Mutating a nanobody against a Burkholderiales polyketide cyclase

A methionine flanked by two glycines sits in a loop of the target, a polyketide cyclase from Burkholderiales, facing the nanobody studied here. All structures and effects on binding below are a model's informed guesses, computed rather than measured.

Target sequence: MPDSRRSYFYRNDREIPKLAHIEESIHIAVPPMVIDQIWSEVDRWHLWDPDTKQARLNGPFAAGTQGRIVPNKGMGIPMVVTERTAGRSFTVEGYIPLFRIHFEHTVAAVDGGAEVVHRVWFTGALAFLFGPGVAKQVRHGLPKTMRSLKAYAEKRHAALHDGEVDGAKATIA

Starting nanobody: QLQLVESGGGLVQAGGSMRLSCAASRNILGYSVGWHRQAPGKQRELVAKIFVGLTEYADSVKGRFTISRDNTKNTVYLQMNSLKVEDTAVYYCAANFFGGDKDYWGQGTQVTVSS

Co-folded model of the target and the binder:
Amino acid sequence: MPDSRRSYFYRNDREIPKLAHIEESIHIAVPPMVIDQIWSEVDRWHLWDPDTKQARLNGPFAAGTQGRIVPNKGMGIPMVVTERTAGRSFTVEGYIPLFRIHFEHTVAAVDGGAEVVHRVWFTGALAFLFGPGVAKQVRHGLPKTMRSLKAYAEKRHAALHDGEVDGAKATIA
Amino acid sequence: QLQLVESGGGLVQAGGSMRLSCAASRNILGYSVGWHRQAPGKQRELVAKIFVGLTEYADSVKGRFTISRDNTKNTVYLQMNSLKVEDTAVYYCAANFFGGDKDYWGQGTQVTVSS
Repeated sequence: MPDSRRSYFYRNDREIPKLAHIEESIHIAVPPMVIDQIWSEVDRWHLWDPDTKQARLNGPFAAGTQGRIVPNKGMGIPMVVTERTAGRSFTVEGYIPLFRIHFEHTVAAVDGGAEVVHRVWFTGALAFLFGPGVAKQVRHGLPKTMRSLKAYAEKRHAALHDGEVDGAKATIA
Repeated sequence: QLQLVESGGGLVQAGGSMRLSCAASRNILGYSVGWHRQAPGKQRELVAKIFVGLTEYADSVKGRFTISRDNTKNTVYLQMNSLKVEDTAVYYCAANFFGGDKDYWGQGTQVTVSS
């Protein structure tokens, strides 16, 4: 169970060294705002992230909010939002005693849409024990997640365009 | 190689209790260990699992079943209370090292709940 001292601890904590760093990027033909909206719908992450069975936050999508992430394989663990910049980025940490998995997400406008980057790294005294296995899973799965996000976002953007047309008709009617 | 041996199954009256044990051949500190069950003609389903103090339960057993572990004996227990006929199944112990890609399974133990 997460508690309030974890939030305080993060505010006063020294930066813990990164022990592994995995990065994938992809070009998605939608405005960055579409990506940011998809990210903010935490309870719908299972629709585009094939490694997530369930995710939820116990409050708003903002730094400090606690939640839980349940992967398709393995144990569900608590998570906390550690950084949120609307329209640009967010980071969550999944955690157990002495081990944290950091999931950083950024989006930037580029010609023809958005560049989306997902980065994953591990911290904590037990990262040497758990990190290699989790890193192998992430390296295998993250490119698939990025492609799935692209397909989901582009489909959603096309539907919003069609919905805007239908919404204009409804306004006239 | 991690080996898992289940014990404690058998016949029990509805409303009764039973405790299953899963003995591991070595230290299970870094493993997520759980119980799955398979009733005749049904798919195997997760019942409960435990990892570093975190527990998960299937909705159908919450409040009735409790998973626990004794690291000094490398053993995981499933305490099953208020048993129902629907709990009749072969119960399997399974373990997966956190972040690993191999699942280890026991041979299973039959639990039969009679009305």

Numbering runs sequentially along each chain, without an antibody scheme. The binder's CDR2 meets that methionine, target Met75, along with its loop neighbours, Arg68 and Ile96. CDR3 meets target Phe99 and the helical residues Leu129, Phe130, Val134 and Gln137. Each round mutates the baseline, the best binder so far.

1. Can I order F98Q without worrying about losing binding? Prediction: No, binding likely drops. In CDR3, Phe98 rests against target Phe99, Phe130 and Val134, whereas the glutamine variant cannot be placed reliably. A polar amide is probably a poor substitute for a ring in this oily patch. Phe98 stays.

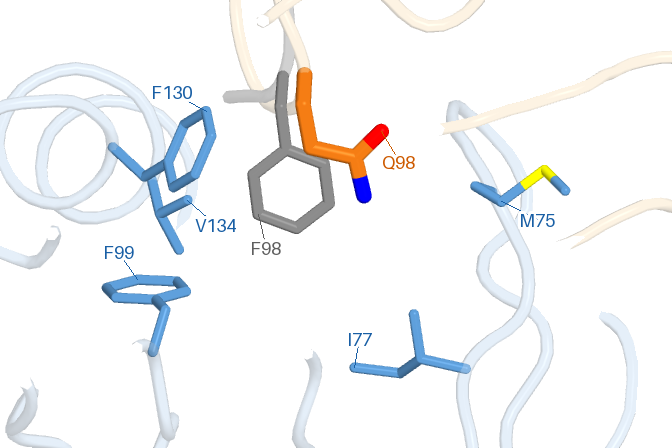
F98Q is overlaid on the baseline pose near target Phe99, Phe130 and Val134, with the old side chain gray, the new one orange and target residues blue. Only one of the repeated predictions is pictured each time, with dashes for its possible hydrogen bonds; the text follows the consensus of the predictions, so the two can differ.

2. Judge the I50L variant: does binding to the target drop? Prediction: No, it should hold steady. Ile50 in CDR2 only grazes target Met75, and leucine makes no lasting contact, so there seems little to gain or lose. The baseline keeps Ile50.

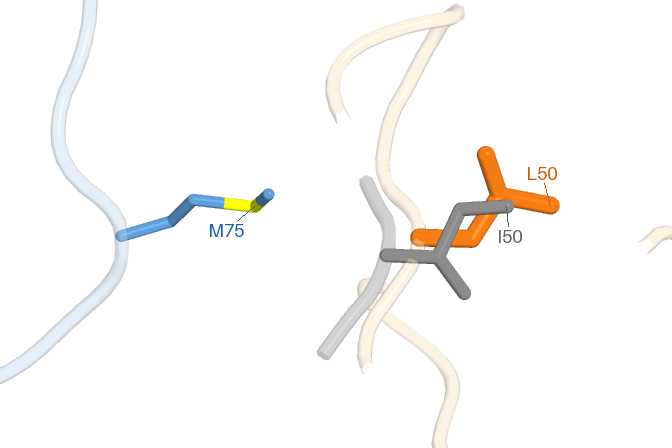
I50L is shown beside target Met75.

3. Suppose S32T and F51K were present. Would this nanobody become a poorer binder? Prediction: Yes, a far poorer one is expected. Ser32 in CDR1 brushes target Met75, while Phe51 in CDR2 lies against target Met75 and Ile96. The variant has no dependable pose. A charge between those nonpolar side chains is a plausible cause, though the two mutations are not separated. Neither is kept.

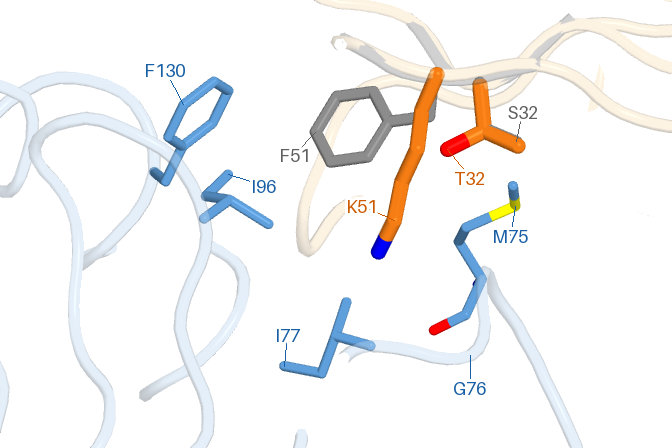
S32T and F51K are overlaid on the baseline pose near target Met75 and Ile96.

4. Can I order F51L without risking binding? Prediction: Yes, binding should stay about level. Leucine preserves the contacts with target Met75 and Ile96, although binder Val52 loses touch with the latter. Hydrophobic bulk apparently serves here even without a ring. With no gain, Phe51 remains.

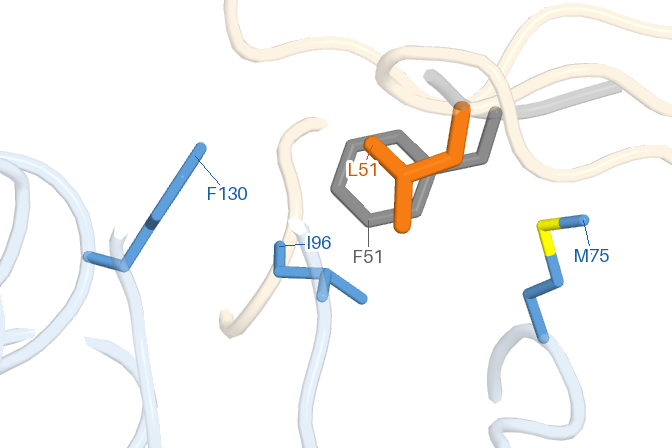
F51L is shown with target Met75, Ile96 and Phe130.

5. Judge F51I with L54K: does binding drop? Prediction: Yes, it likely drops steeply. In the baseline's CDR2, Phe51 covers target Met75 and Ile96, and Leu54 covers target Ile77 and Pro78. No trustworthy pose emerges for the variant. Lysine's charge, isoleucine's branching near the backbone, or both may spoil the fit. The baseline stands.

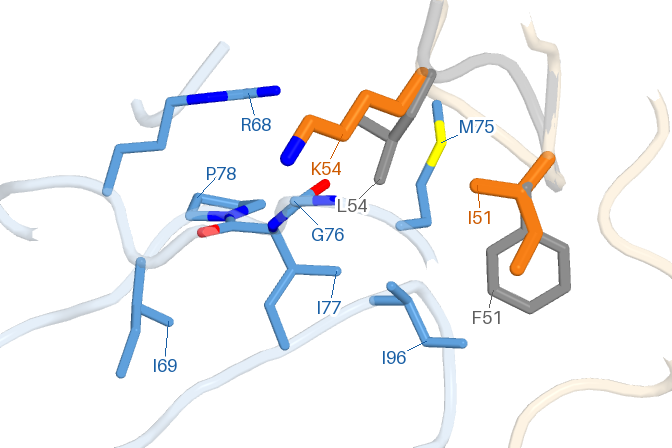
F51I and L54K are overlaid on the baseline pose near target Met75, Ile77, Pro78 and Ile96.

6. Suppose L29F were present. Would this be a poorer binder? Prediction: No, it is modelled as a better one. Leu29 in CDR1 has no stable target contact, but phenylalanine reaches target Leu129, which binder Phe97 also touches. The larger side chain probably extends the hydrophobic cover over this helix. L29F enters the baseline.

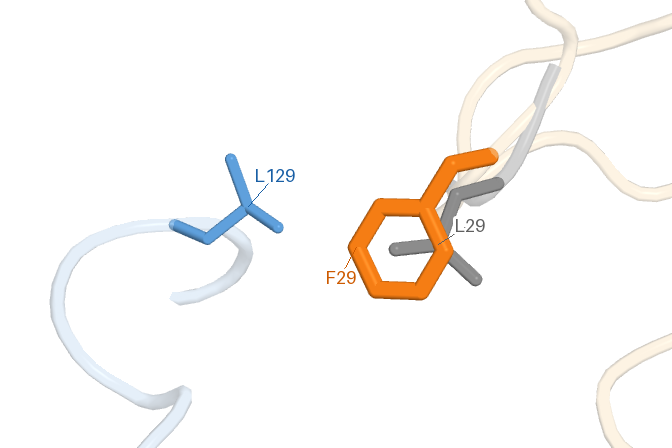
L29F is shown beside target Leu129.

7. Can I order L54F with D101W and keep binding intact? Prediction: No, binding likely weakens. Binder residue 54 keeps target Pro78 but trades Ile77 for Ile96. In CDR3, Asp101's salt bridge to target Lys136 gives way to tryptophan packing against Lys136, Gln137 and His140. Binder Val52 also gains target Pro97. The added packing may not repay the lost contacts, and neither mutation is retained.

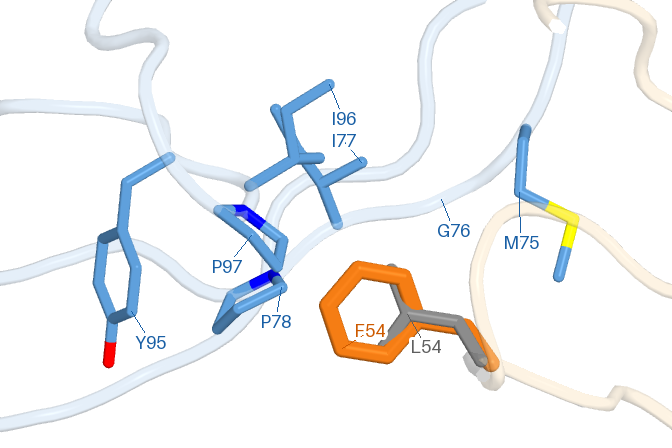
L54F is shown with target Ile77, Pro78, Ile96 and Pro97.

8. Judge the L54R variant: does binding drop? Prediction: Yes, computed binding falls sharply. Leu54 sits on target Ile77 and Pro78, and arginine leaves the nanobody without a reliable placement. This nonpolar spot seems to reject a long cationic side chain, which also fits the lysine in round 5. Leu54 stays.

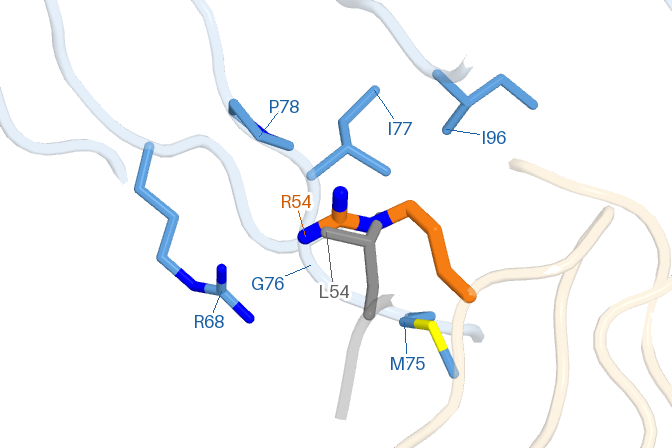
L54R is shown with target Arg68, Ile77 and Pro78.

9. Suppose V52L and E56Q were present. Would the binder be poorer? Prediction: No, it is expected to be better. In CDR2, Leu52 keeps valine's contact with target Ile96 and adds Pro97. Gln56 retains glutamate's hydrogen bond to the target's Gly76 backbone, but gives up the Arg68 salt bridge and Met75 packing. Leucine's reach may help, or a neutral amide may be cheaper to bury, but neither is tested alone. Both join the baseline.

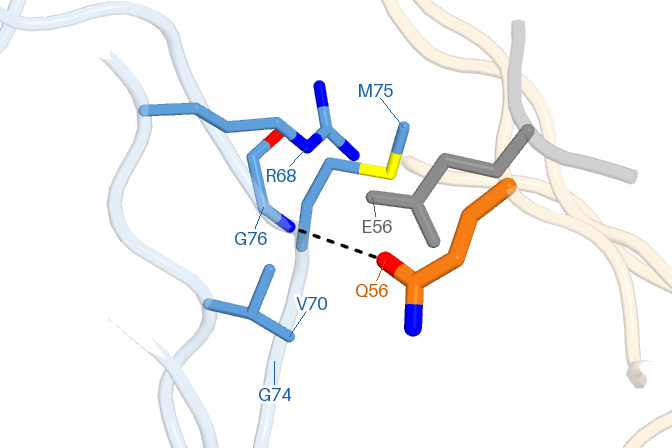
E56Q is shown with target Arg68, Met75 and Gly76.

10. Can I order D101N without worrying about binding? Prediction: Yes, binding should hold steady. The binder's Asp101 forms a salt bridge with target Lys136, which asparagine only skims. That charge pair seems to add little, perhaps because water competes for both partners. The baseline keeps Asp101.

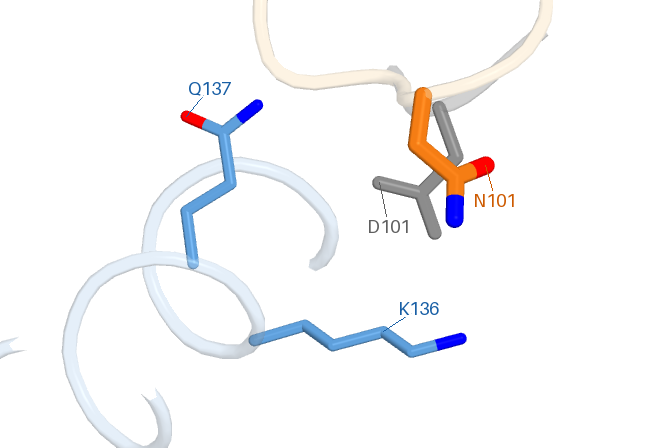
D101N is shown with target Lys136 and Gln137.

11. Judge the S32I variant: does binding drop? Prediction: No, modelled binding climbs. Where serine hardly reaches target Met75, isoleucine settles against both Gly74 and Met75. A larger nonpolar side chain plausibly fills space beside this loop, outweighing binder Leu52's lost contact with target Pro97. S32I is carried forward.

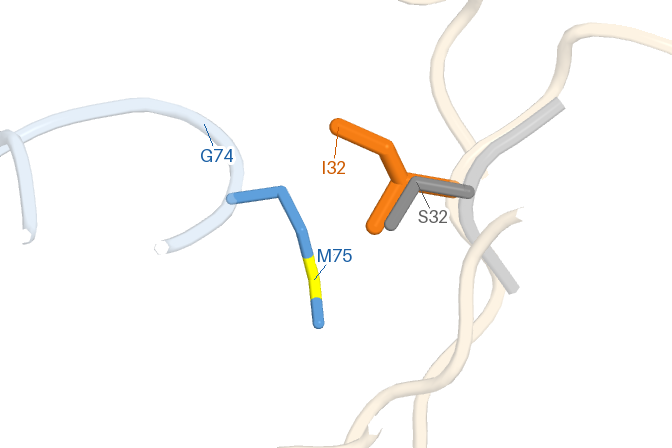
S32I is shown with target Gly74 and Met75.

12. Suppose I32H were present. Would this become a poorer binder? Prediction: Yes, likely a much poorer one. Histidine still touches target Gly74 and Met75 and adds a hydrogen bond to the Met75 backbone. However, binder Lys49 loses its hydrogen bond to the Gly74 backbone, and binder Leu54 leaves target Ile77 and Pro78. Accommodating the polar ring may dislodge CDR2. Ile32 stays.

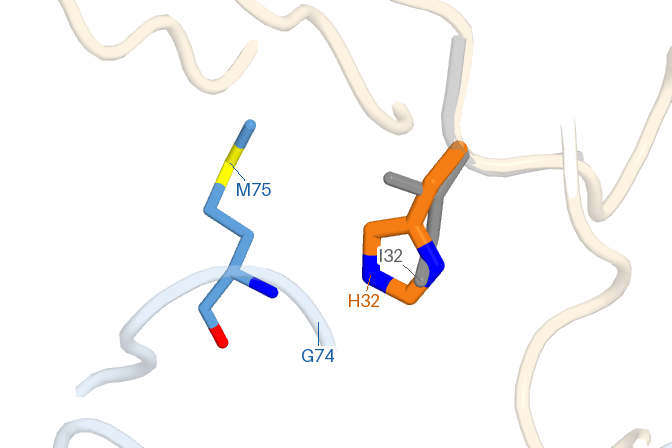
I32H is shown with target Gly74 and Met75.

13. Can I order F51L with G99M without losing binding? Prediction: No, binding is expected to fall. Leu51 keeps target Met75 and Ile96. In CDR3, Met99 keeps glycine's backbone hydrogen bond to target Gln137 and adds packing against Val134 and Gln137. Binder Leu52 gains target Pro97 and Phe130, while binder Leu54 swaps target Ile77 for Ile96. The extra contacts do not explain the decline. Suspicion falls on G99M because F51L is neutral in round 4, albeit on an earlier baseline. Neither is kept.

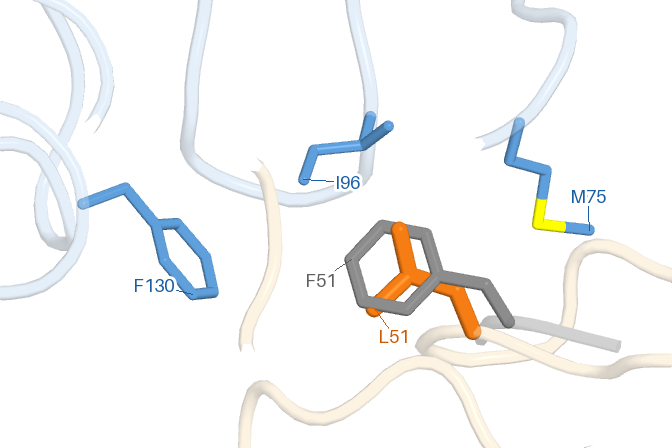
F51L is shown among target Met75, Ile96 and Phe130.

14. Judge the F51A variant: does binding drop? Prediction: Yes, it likely drops a long way. Phe51 spans target Met75 and Ile96, and with alanine no convincing pose is found. A methyl group is presumably too small to bridge them as phenylalanine or leucine can. Phe51 remains.

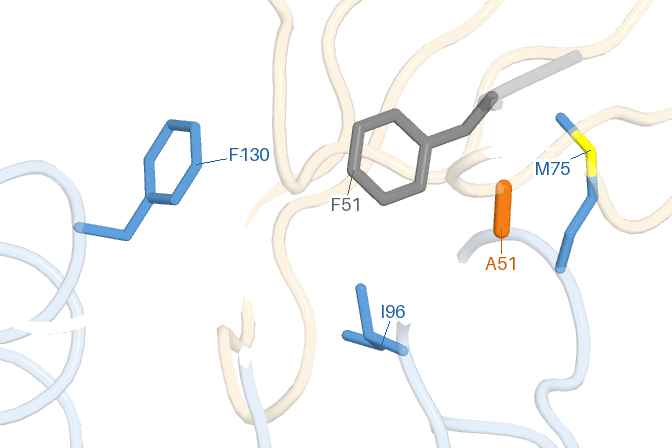
F51A is shown with target Met75, Ile96 and Phe130.

15. Suppose Q56M and F97V were present. Would the binder be poorer? Prediction: Yes, it is computed to be far poorer. Gln56 hydrogen-bonds to the target's Gly76 backbone, and Phe97 in CDR3 leans on target Leu129 and Phe130. The variant's placement is uncertain. Methionine's side chain cannot donate that bond, and valine has less reach than a ring, so either could be responsible. The baseline is unchanged.

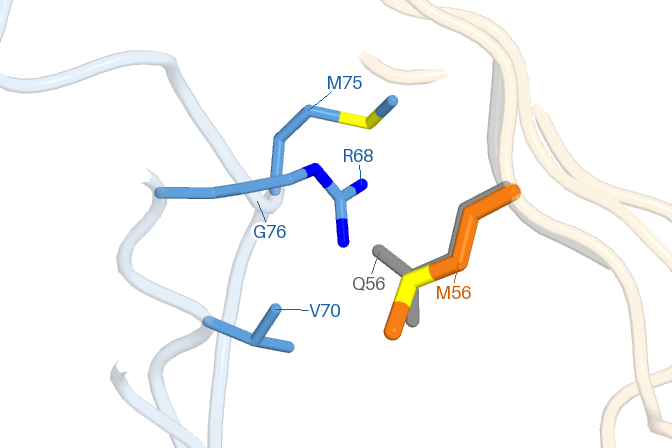
Q56M is overlaid on the baseline pose near target Arg68, Met75 and Gly76.

16. Can I order I32V with G99M without sacrificing binding? Prediction: No, binding likely declines. The shorter Val32 holds target Met75 but loses Gly74. Met99 presses on target Val134 and Gln137, this time without the backbone hydrogen bond. Binder Leu52 gains target Phe130, and binder Phe98 loses target Ile96. Both pairings with G99M fare worse, hinting that glycine suits this position, though I32V may contribute. Neither is adopted.

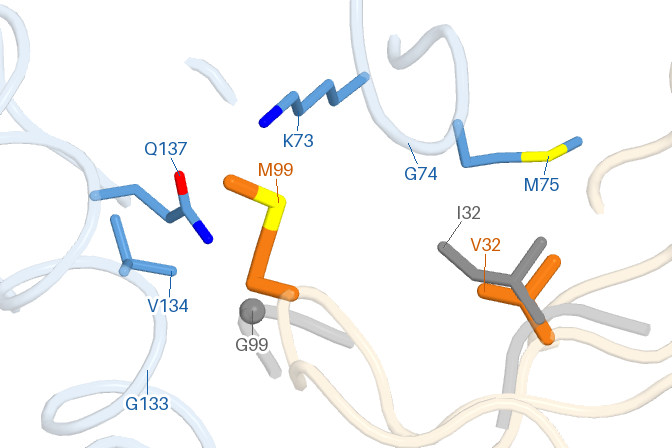
I32V and G99M are shown with target Gly74, Met75, Val134 and Gln137.

The best design is the baseline from round 11, carrying L29F, S32I, V52L and E56Q. Its predicted binding is far better than the starting nanobody's, and its interface is modelled with moderate confidence.

Final nanobody: QLQLVESGGGLVQAGGSMRLSCAASRNIFGYIVGWHRQAPGKQRELVAKIFLGLTQYADSVKGRFTISRDNTKNTVYLQMNSLKVEDTAVYYCAANFFGGDKDYWGQGTQVTVSS

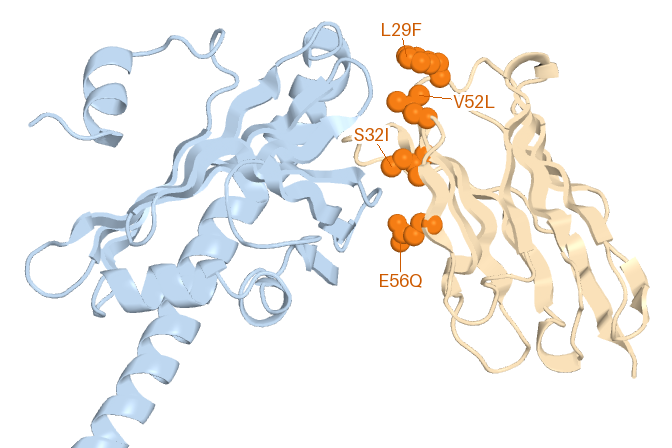
The final complex shows the target in pale blue and the binder in pale orange, with side chains that differ from the start as orange spheres.

For this target, the predictions favor hydrophobic cover over two areas. Around target Met75 and Ile96, they prefer isoleucine at binder position 32 and phenylalanine or leucine at 51, with binder Leu54 against target Ile77 and Pro78. Binder Lys49 and Gln56 supply hydrogen bonds to the loop's backbone, and Gln56 is favored as a pair with Leu52. On the helical side, the preferred binder has phenylalanines at 97 and 98 and glycine at 99. Phenylalanine at 29 also helps, although its contact with target Leu129 is not evident in the final model.

The salt bridges to target Arg68 and Lys136 appear dispensable. The predictions argue against positive charge at binder position 54, a tiny side chain at 51, histidine at 32, glutamine at 98 and, less certainly, methionine at 99. They also caution against buying a new contact at the cost of Leu54's seat on target Ile77.